The binder covered a patch of loops and short stretches of helix on a DUF2480 family protein from Bacteroidota. Isoleucines, a proline and aromatic rings gave this surface an oily character, with acidic side chains and lysines among them.

The target sequence was: MESIPNKIANSGLITIDLEDYYINGERMQLDIAPWLFEGIILKEKDFRQHVKDHNWSQYQDAYVSVHCSEDAIIPQWAYMLLSSALAPHANRVIYGNAEVLETVLMEEALQKADLSEYHDKRIILKGCGHLPIPPQAYMKMVSLLQPLAKSIMFGEACSTVPIYKKK

The starting design, a 76-residue minibinder, was: GPSPPARPLIRELRRLVRGLQREYQYHPKRFTEDDVDSLGRAAGKFLTAMKTGKYTVEELEDIVVKLRAILEKVRQ

Predicted complex (target, then binder):
Amino acid sequence: MESIPNKIANSGLITIDLEDYYINGERMQLDIAPWLFEGIILKEKDFRQHVKDHNWSQYQDAYVSVHCSEDAIIPQWAYMLLSSALAPHANRVIYGNAEVLETVLMEEALQKADLSEYHDKRIILKGCGHLPIPPQAYMKMVSLLQPLAKSIMFGEACSTVPIYKKK
Amino acid sequence: GPSPPARPLIRELRRLVRGLQREYQYHPKRFTEDDVDSLGRAAGKFLTAMKTGKYTVEELEDIVVKLRAILEKVRQ
């Protein structure tokens, strides 16, 4: 009856919380739609003037996503100019919206993770949390763990959804 | 949603606007300043019409005519 809370007997079961891999820091968005002529056309001279006049120091140490919210074709050189202007200030610059930014940050954090301690372990990948963890992070963690783990489950110890079991 | 006569015009306008945007962004020397201004104003009217849902078939037809004229000019 009383074997349940024995940590030695349960050493093969590990819970992973993806929030532990979340990169903390300010998130900022740069939307270039307001810089477009008639909301749809990027004029090079006007765009370069906007880049020149913009306050780039506001992004100091931020994680920045850059995109255009209008359905406009933006040439690659325009995004290259923004990346160059942001480089001395931002911690990270990516193309996309806020969801893409979170996806990229989690992808990078998980790619760097040392998961060797999970070899032959039964893993519970914890659900629910306060942070905006993207679905890609859950998928990435499965991809990284499946070659190592004995099993992968989702949820909480008392309520799990089985994902993978080594044969 | 769009009336039956407007649906094909809206599809054509989306195609024209995207085609002209691509032509301008990758071949800007084919456009005079007046061509860019005309493109922007006509495409801007279409964008506003789609955002507000306020337009007539005649207004959409006028935009098609303007965009086609620009396209014909810049491909010569």

All structures and binding effects here were model predictions, and experiments might show something different. Each mutant was compared with the parent sequence, meaning the best design up to that point.

## Mutant 1: Y26F

Tyr26, on the binder's first helix, only grazed the target's Ile73. Removing its hydroxyl with Y26F was expected to make little difference, and the parent sequence stayed. Phe26 made no lasting contact, which suggested that the hydroxyl had contributed little.

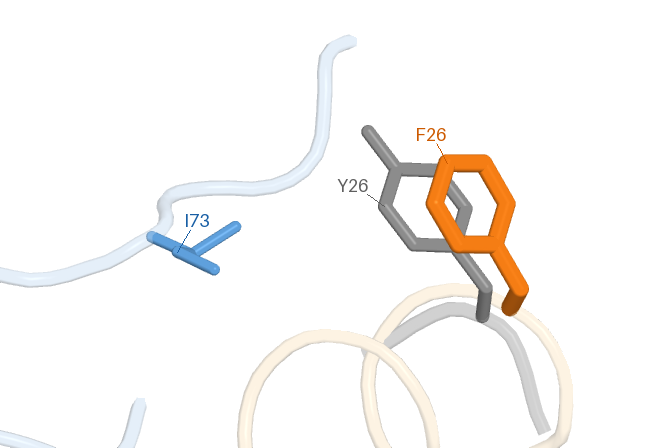
Y26F is shown with the old side chain in gray, the new one in orange and the target's Ile73 in blue. Each close-up shows one of several predicted models, with close polar atoms joined by dashes; only those that persist from model to model count as bonds in the text.

## Mutant 2: D35E

D35E lengthened an acidic side chain on the binder's second helix that had no stable contact with the target. The swap was expected to help, and it entered the parent sequence. Glu35 found no partner either, but the binder's Arg41 gained a salt bridge to the target's Glu38, so the benefit may have been indirect.

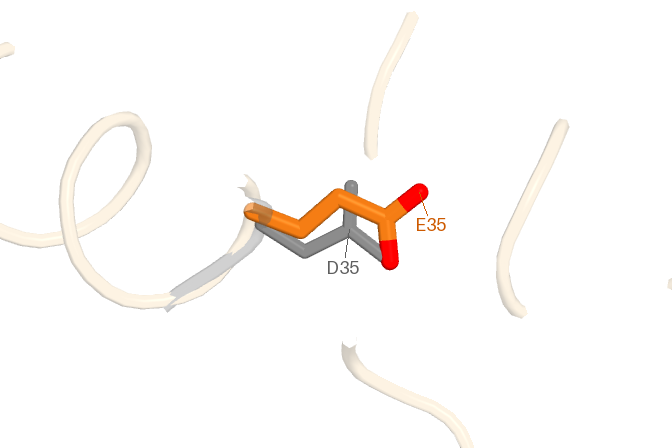
D35E is shown with no target residue near enough to draw.

## Mutant 3: G19A, Q21K, G44K, T48D

The binder's Gln21 hydrogen-bonded to the backbone of target Ile40 and rested against Ile40 and Ile73. Binder Gly44 skimmed target Glu38, while binder Gly19 and Thr48 had no regular partners. Together, the four swaps were expected to help, and all were carried forward.

Lys21 formed a salt bridge with target Asp71 while staying against Ile73, and Lys44 leaned on target Glu38. The binder's Tyr24 gained contacts with target Ile73, Pro75 and the Leu42 backbone. Meanwhile, binder Arg18 let go of Asp71 and Ile73, and binder Gln25 left Ile73. The new charge pair and better-seated tyrosine plausibly outweighed those losses, though no single swap could be credited.

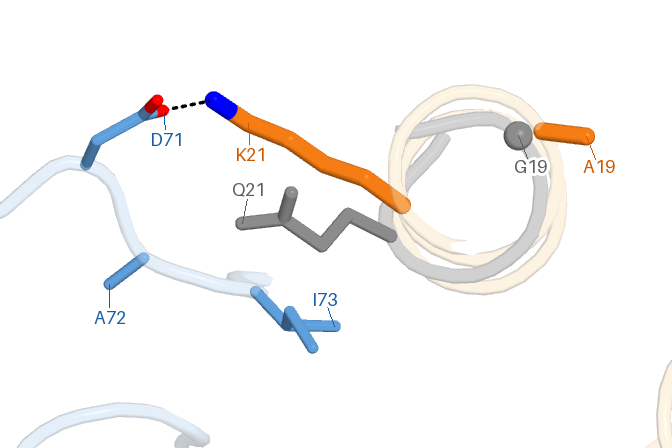
Q21K and G19A appear with target Asp71, Ala72 and Ile73, the old binder overlaid on the new pose.

## Mutant 4: K21N, K29D, R41Y, K44H

These swaps replaced four positive binder residues. Lys21 paired with target Asp71, and Lys29, in a loop, with target Glu44. Arg41 lay against target Phe37 and paired with Glu38, which Lys44 also touched. The combination was expected to hurt badly and was dropped.

The binder shifted, and its Tyr24 lost the recently gained contacts. Asn21 bonded to the target's Ile40 backbone, Asp29 disengaged, Tyr41 only brushed Glu38, and His44 stayed against it. Losing those salt bridges probably cost more than binder Arg18 recovered by returning to Asp71.

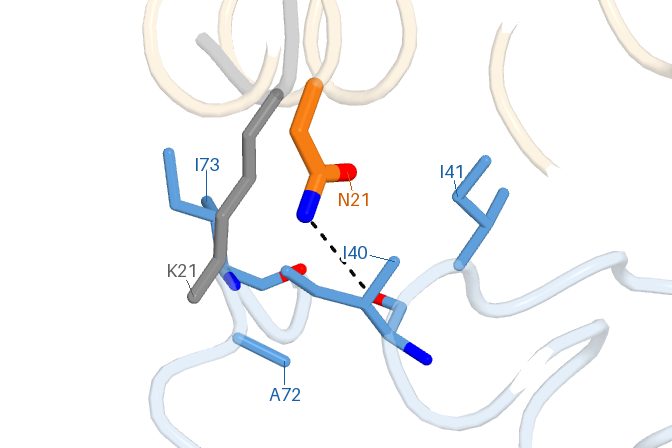
K21N appears with target Ile40, Ile41, Ala72 and Ile73, the old binder overlaid on the new pose.

## Mutant 5: V36H, D37E, L39W, R41Q

Along the binder's second helix, Val36 touched target Ile41, Asp37 paired with target Lys43, Leu39 met target Ile41 and Ile73, and Arg41 engaged target Phe37 and Glu38. Changing all four was expected to hurt severely, so the parent sequence stood. The mutant could not be placed reliably on the target. Polar histidine and bulky tryptophan may have fitted poorly against the isoleucines, but there were no trustworthy contacts to confirm it.

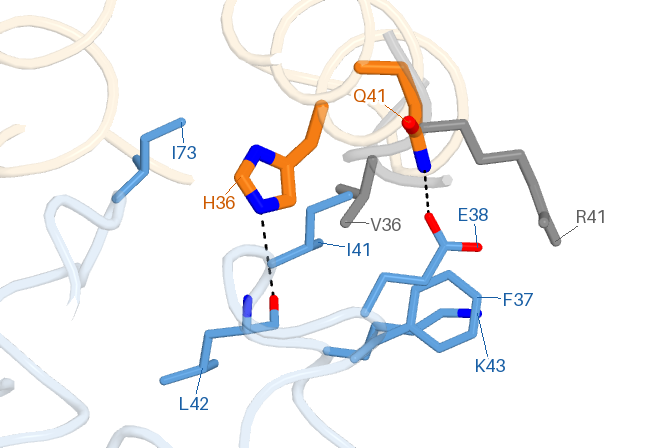
V36H and R41Q are shown with target Phe37, Glu38, Ile41, Leu42, Lys43 and Ile73.

## Mutant 6: L39G, R41Y

L39G removed the binder side chain lying against target Ile41 and Ile73, and R41Y replaced the one beside target Phe37 and Glu38. This pair was expected to hurt greatly and was discarded. No dependable binding arrangement emerged. Glycine offers no oily side chain and tends to loosen helices, while tyrosine lacks arginine's charge, so either swap could have been responsible.

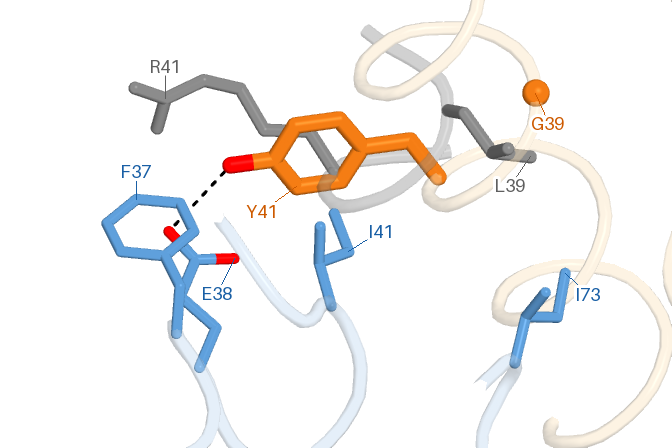
R41Y and L39G are shown with target Phe37, Glu38, Ile41 and Ile73.

## Mutant 7: K21Q, L39I

The binder's Lys21 contacted target Asp71 and Ile73, and its Leu39 spanned target Ile41 and Ile73. Swapping in glutamine and isoleucine was expected to hurt a great deal, and neither was kept.

Gln21 retained Ile73 and bonded to the target's Ile40 backbone, leaving Asp71 to binder Arg18. Ile39 reached only Ile41. The missing lysine charge and isoleucine's different branching were both plausible causes.

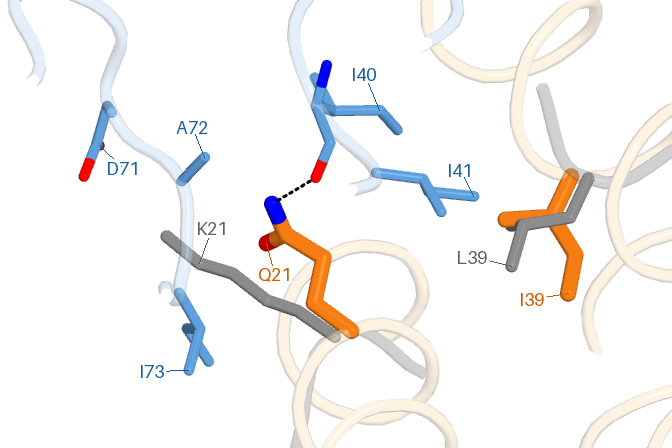
K21Q and L39I appear with target Ile40, Ile41, Asp71 and Ile73, the old binder overlaid on the new pose.

## Mutant 8: K21F, Q25V, P28V, V36W

In the parent sequence, Lys21 paired with target Asp71, Gln25 hydrogen-bonded to target Gln76, Pro28 nestled against target Pro75 and Trp77, and Val36 met target Ile41. Four hydrophobic replacements were expected to hurt substantially and were set aside. The binder's placement became uncertain. Extra oily surface apparently could not substitute for polar partners and a close fit.

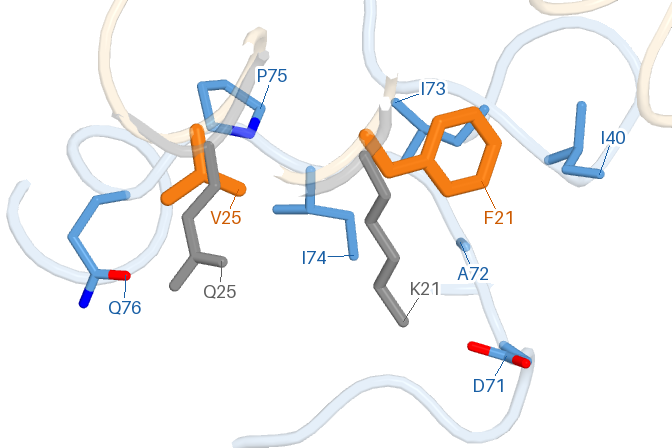
K21F and Q25V appear with target Ile40 and Asp71 through Gln76, the mutant overlaid on the earlier pose.

## Mutant 9: K21R, V36A

K21R kept the binder's positive charge beside target Asp71 and Ile73, while V36A trimmed the side chain touching target Ile41. The two were expected to hurt sharply, leaving the parent sequence unchanged.

Arg21 hydrogen-bonded to the backbones of target Gly39, Ile40 and Asp71 instead of forming the salt bridge. Ala36 made only glancing contacts, and binder Tyr24 lost target Leu42, Ile73 and Pro75. Arginine may have favored a different geometry, although the smaller alanine could also explain the result.

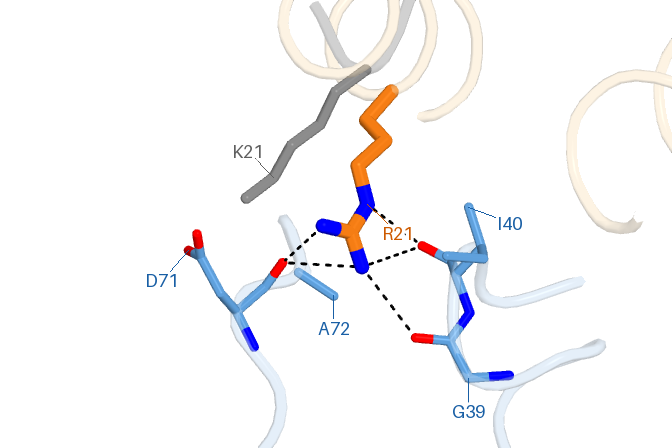
K21R appears with target Gly39, Ile40, Asp71 and Ala72, the old binder overlaid on the new pose.

## Mutant 10: Y24G

The binder's Tyr24 sat among target Ile41, Ile73, Ile74 and Pro75 and hydrogen-bonded to the Leu42 backbone. On its own, Y24G was expected to hurt severely, and it was rejected. No convincing complex was predicted. The tyrosine likely served as an anchor across two stretches of the target, and glycine may also have weakened the first helix.

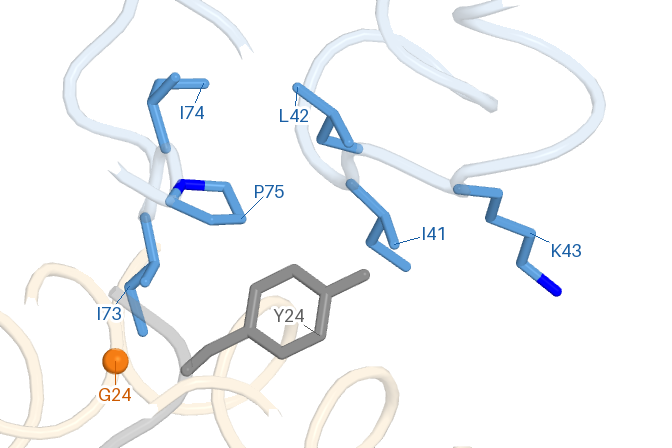
Y24G is shown with target Ile41, Leu42, Lys43, Ile73, Ile74 and Pro75.

## Mutant 11: K21M, Y24V, P28F, L47V

This set changed binder Lys21 beside target Asp71, Tyr24 among the target's isoleucines, Pro28 against target Pro75 and Trp77, and Leu47, which just reached target Ile40. It was expected to hurt heavily and went no further. The predicted placement was too uncertain to read contacts from. Losing the tyrosine ring was a reasonable suspect given Y24G, but the other swaps may have contributed.

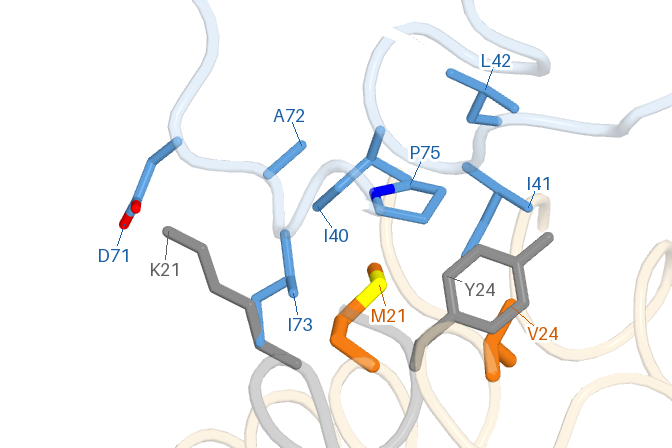
K21M and Y24V are shown with target residues including Ile41, Asp71, Ile73 and Pro75.

## Mutant 12: Q25K, S38E

The binder's Gln25 hydrogen-bonded to target Gln76, including backbone to backbone, while its Ser38 had no consistent partner. These swaps were expected to help, and the mutant became the parent sequence.

Lys25 preserved the backbone bond and lay against Gln76. The binder's new Glu38 stayed unengaged, but its Glu33 gained a salt bridge to target Lys45. That added pairing may explain the benefit, though the two swaps were not tested separately.

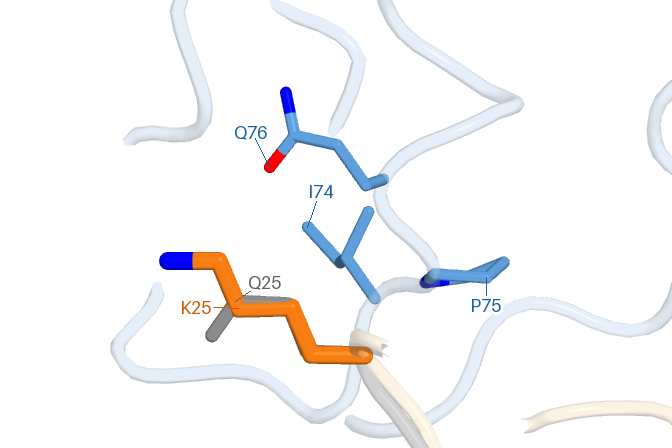
Q25K is shown with target Ile74, Pro75 and Gln76.

## Mutant 13: A19G, K21Q, K25Q, K44G

Four binder positions returned to their starting residues. Ala19 had no partner, whereas Lys21, Lys25 and Lys44 met target Asp71, Gln76 and Glu38, respectively. The reversal was expected to hurt greatly and was not adopted.

Much of the starting interface reappeared. Gln21 and Gln25 bonded to the backbones of target Ile40 and Leu42, binder Arg18 reclaimed Asp71, and binder Tyr24 lost target Leu42, Ile73 and Pro75. This supported the idea that the arrangement built around Lys21 and Tyr24 was more favorable.

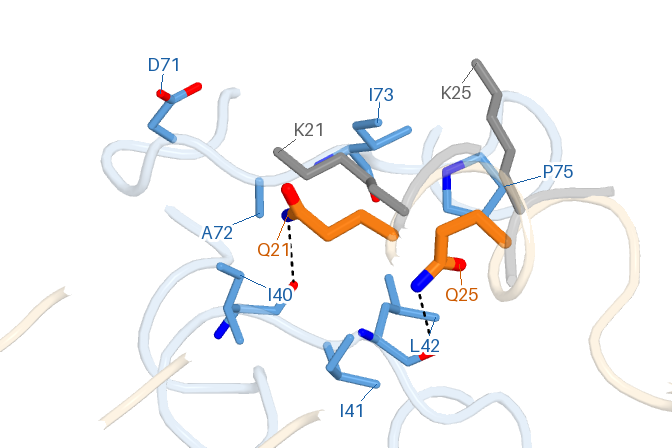
K21Q and K25Q appear with target Ile40, Leu42, Asp71, Ile73 and Pro75, the old binder overlaid on the new pose.

## Mutant 14: K44E

K44E reversed the charge of the second-helix lysine resting on target Glu38. That single swap was expected to hurt badly, so the lysine stayed. Glu44 on the binder still touched target Glu38, bringing two negative charges together and making repulsion the likely cause.

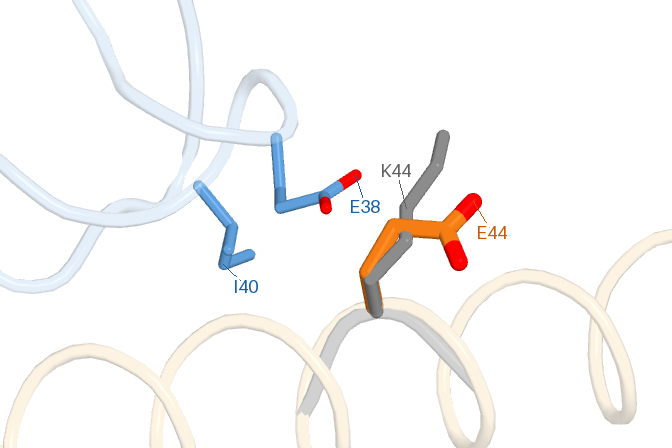
K44E is shown with target Glu38 and Ile40.

## Mutant 15: K21E

The binder's Lys21 held its salt bridge to target Asp71 and its contact with Ile73. Replacing it with glutamate was expected to hurt severely, and the parent sequence was retained. Glu21 kept Ile73, and binder Tyr26 picked up target Gln76, but an acid now faced Asp71. With the oily contact preserved, the change from attraction to repulsion was the simplest explanation.

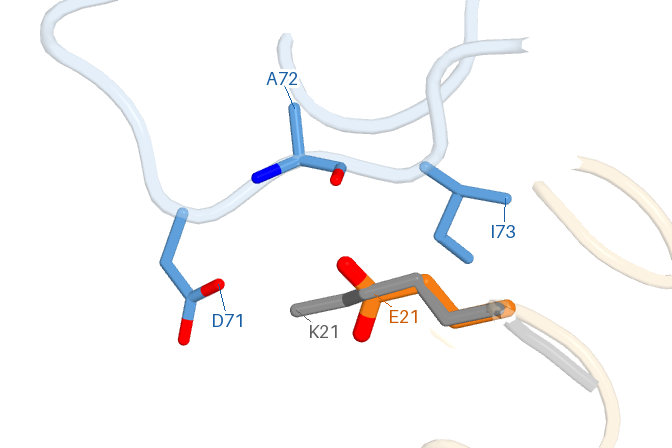
K21E is shown with target Asp71, Ala72 and Ile73.

## What the target wanted

The best design was mutant 12, which carried G19A, Q21K, Q25K, D35E, S38E, G44K and T48D. Together these swaps were expected to help greatly relative to the start, and the interface was predicted with confidence.

Its sequence was: GPSPPARPLIRELRRLVRALKREYKYHPKRFTEDEVDELGRAAKKFLDAMKTGKYTVEELEDIVVKLRAILEKVRQ

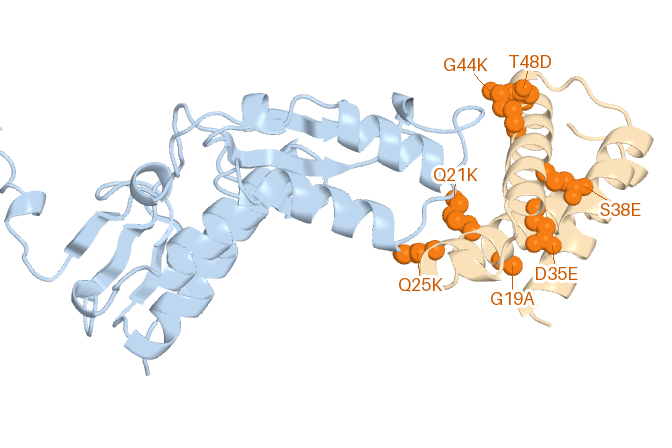
The final complex is shown with the target in pale blue, the binder in pale orange and side chains that differ from the start as orange spheres.

The predictions favored a closely fitted hydrophobic center. Binder Tyr24 lay against target Ile41, Ile73 and Pro75 while bonding to the Leu42 backbone. The binder's aliphatic Val36 and Leu39 added cover for the isoleucines, and its Pro28 met target Pro75 and Trp77, although these three were changed only in combinations.

Around that center, the predictions favored complementary charges, most clearly lysines at binder positions 21 and 44, facing target Asp71 and Glu38. Binder Lys29, Glu33 and Asp37 paired with target Glu44, Lys45 and Lys43, respectively, while binder Arg41 lay against target Phe37 and Glu38 and binder Lys25 held target Gln76. The changes to avoid were acids at binder positions 21 or 44, removal of the Tyr24 ring and, less certainly, reshaping the side chains at 36 and 39.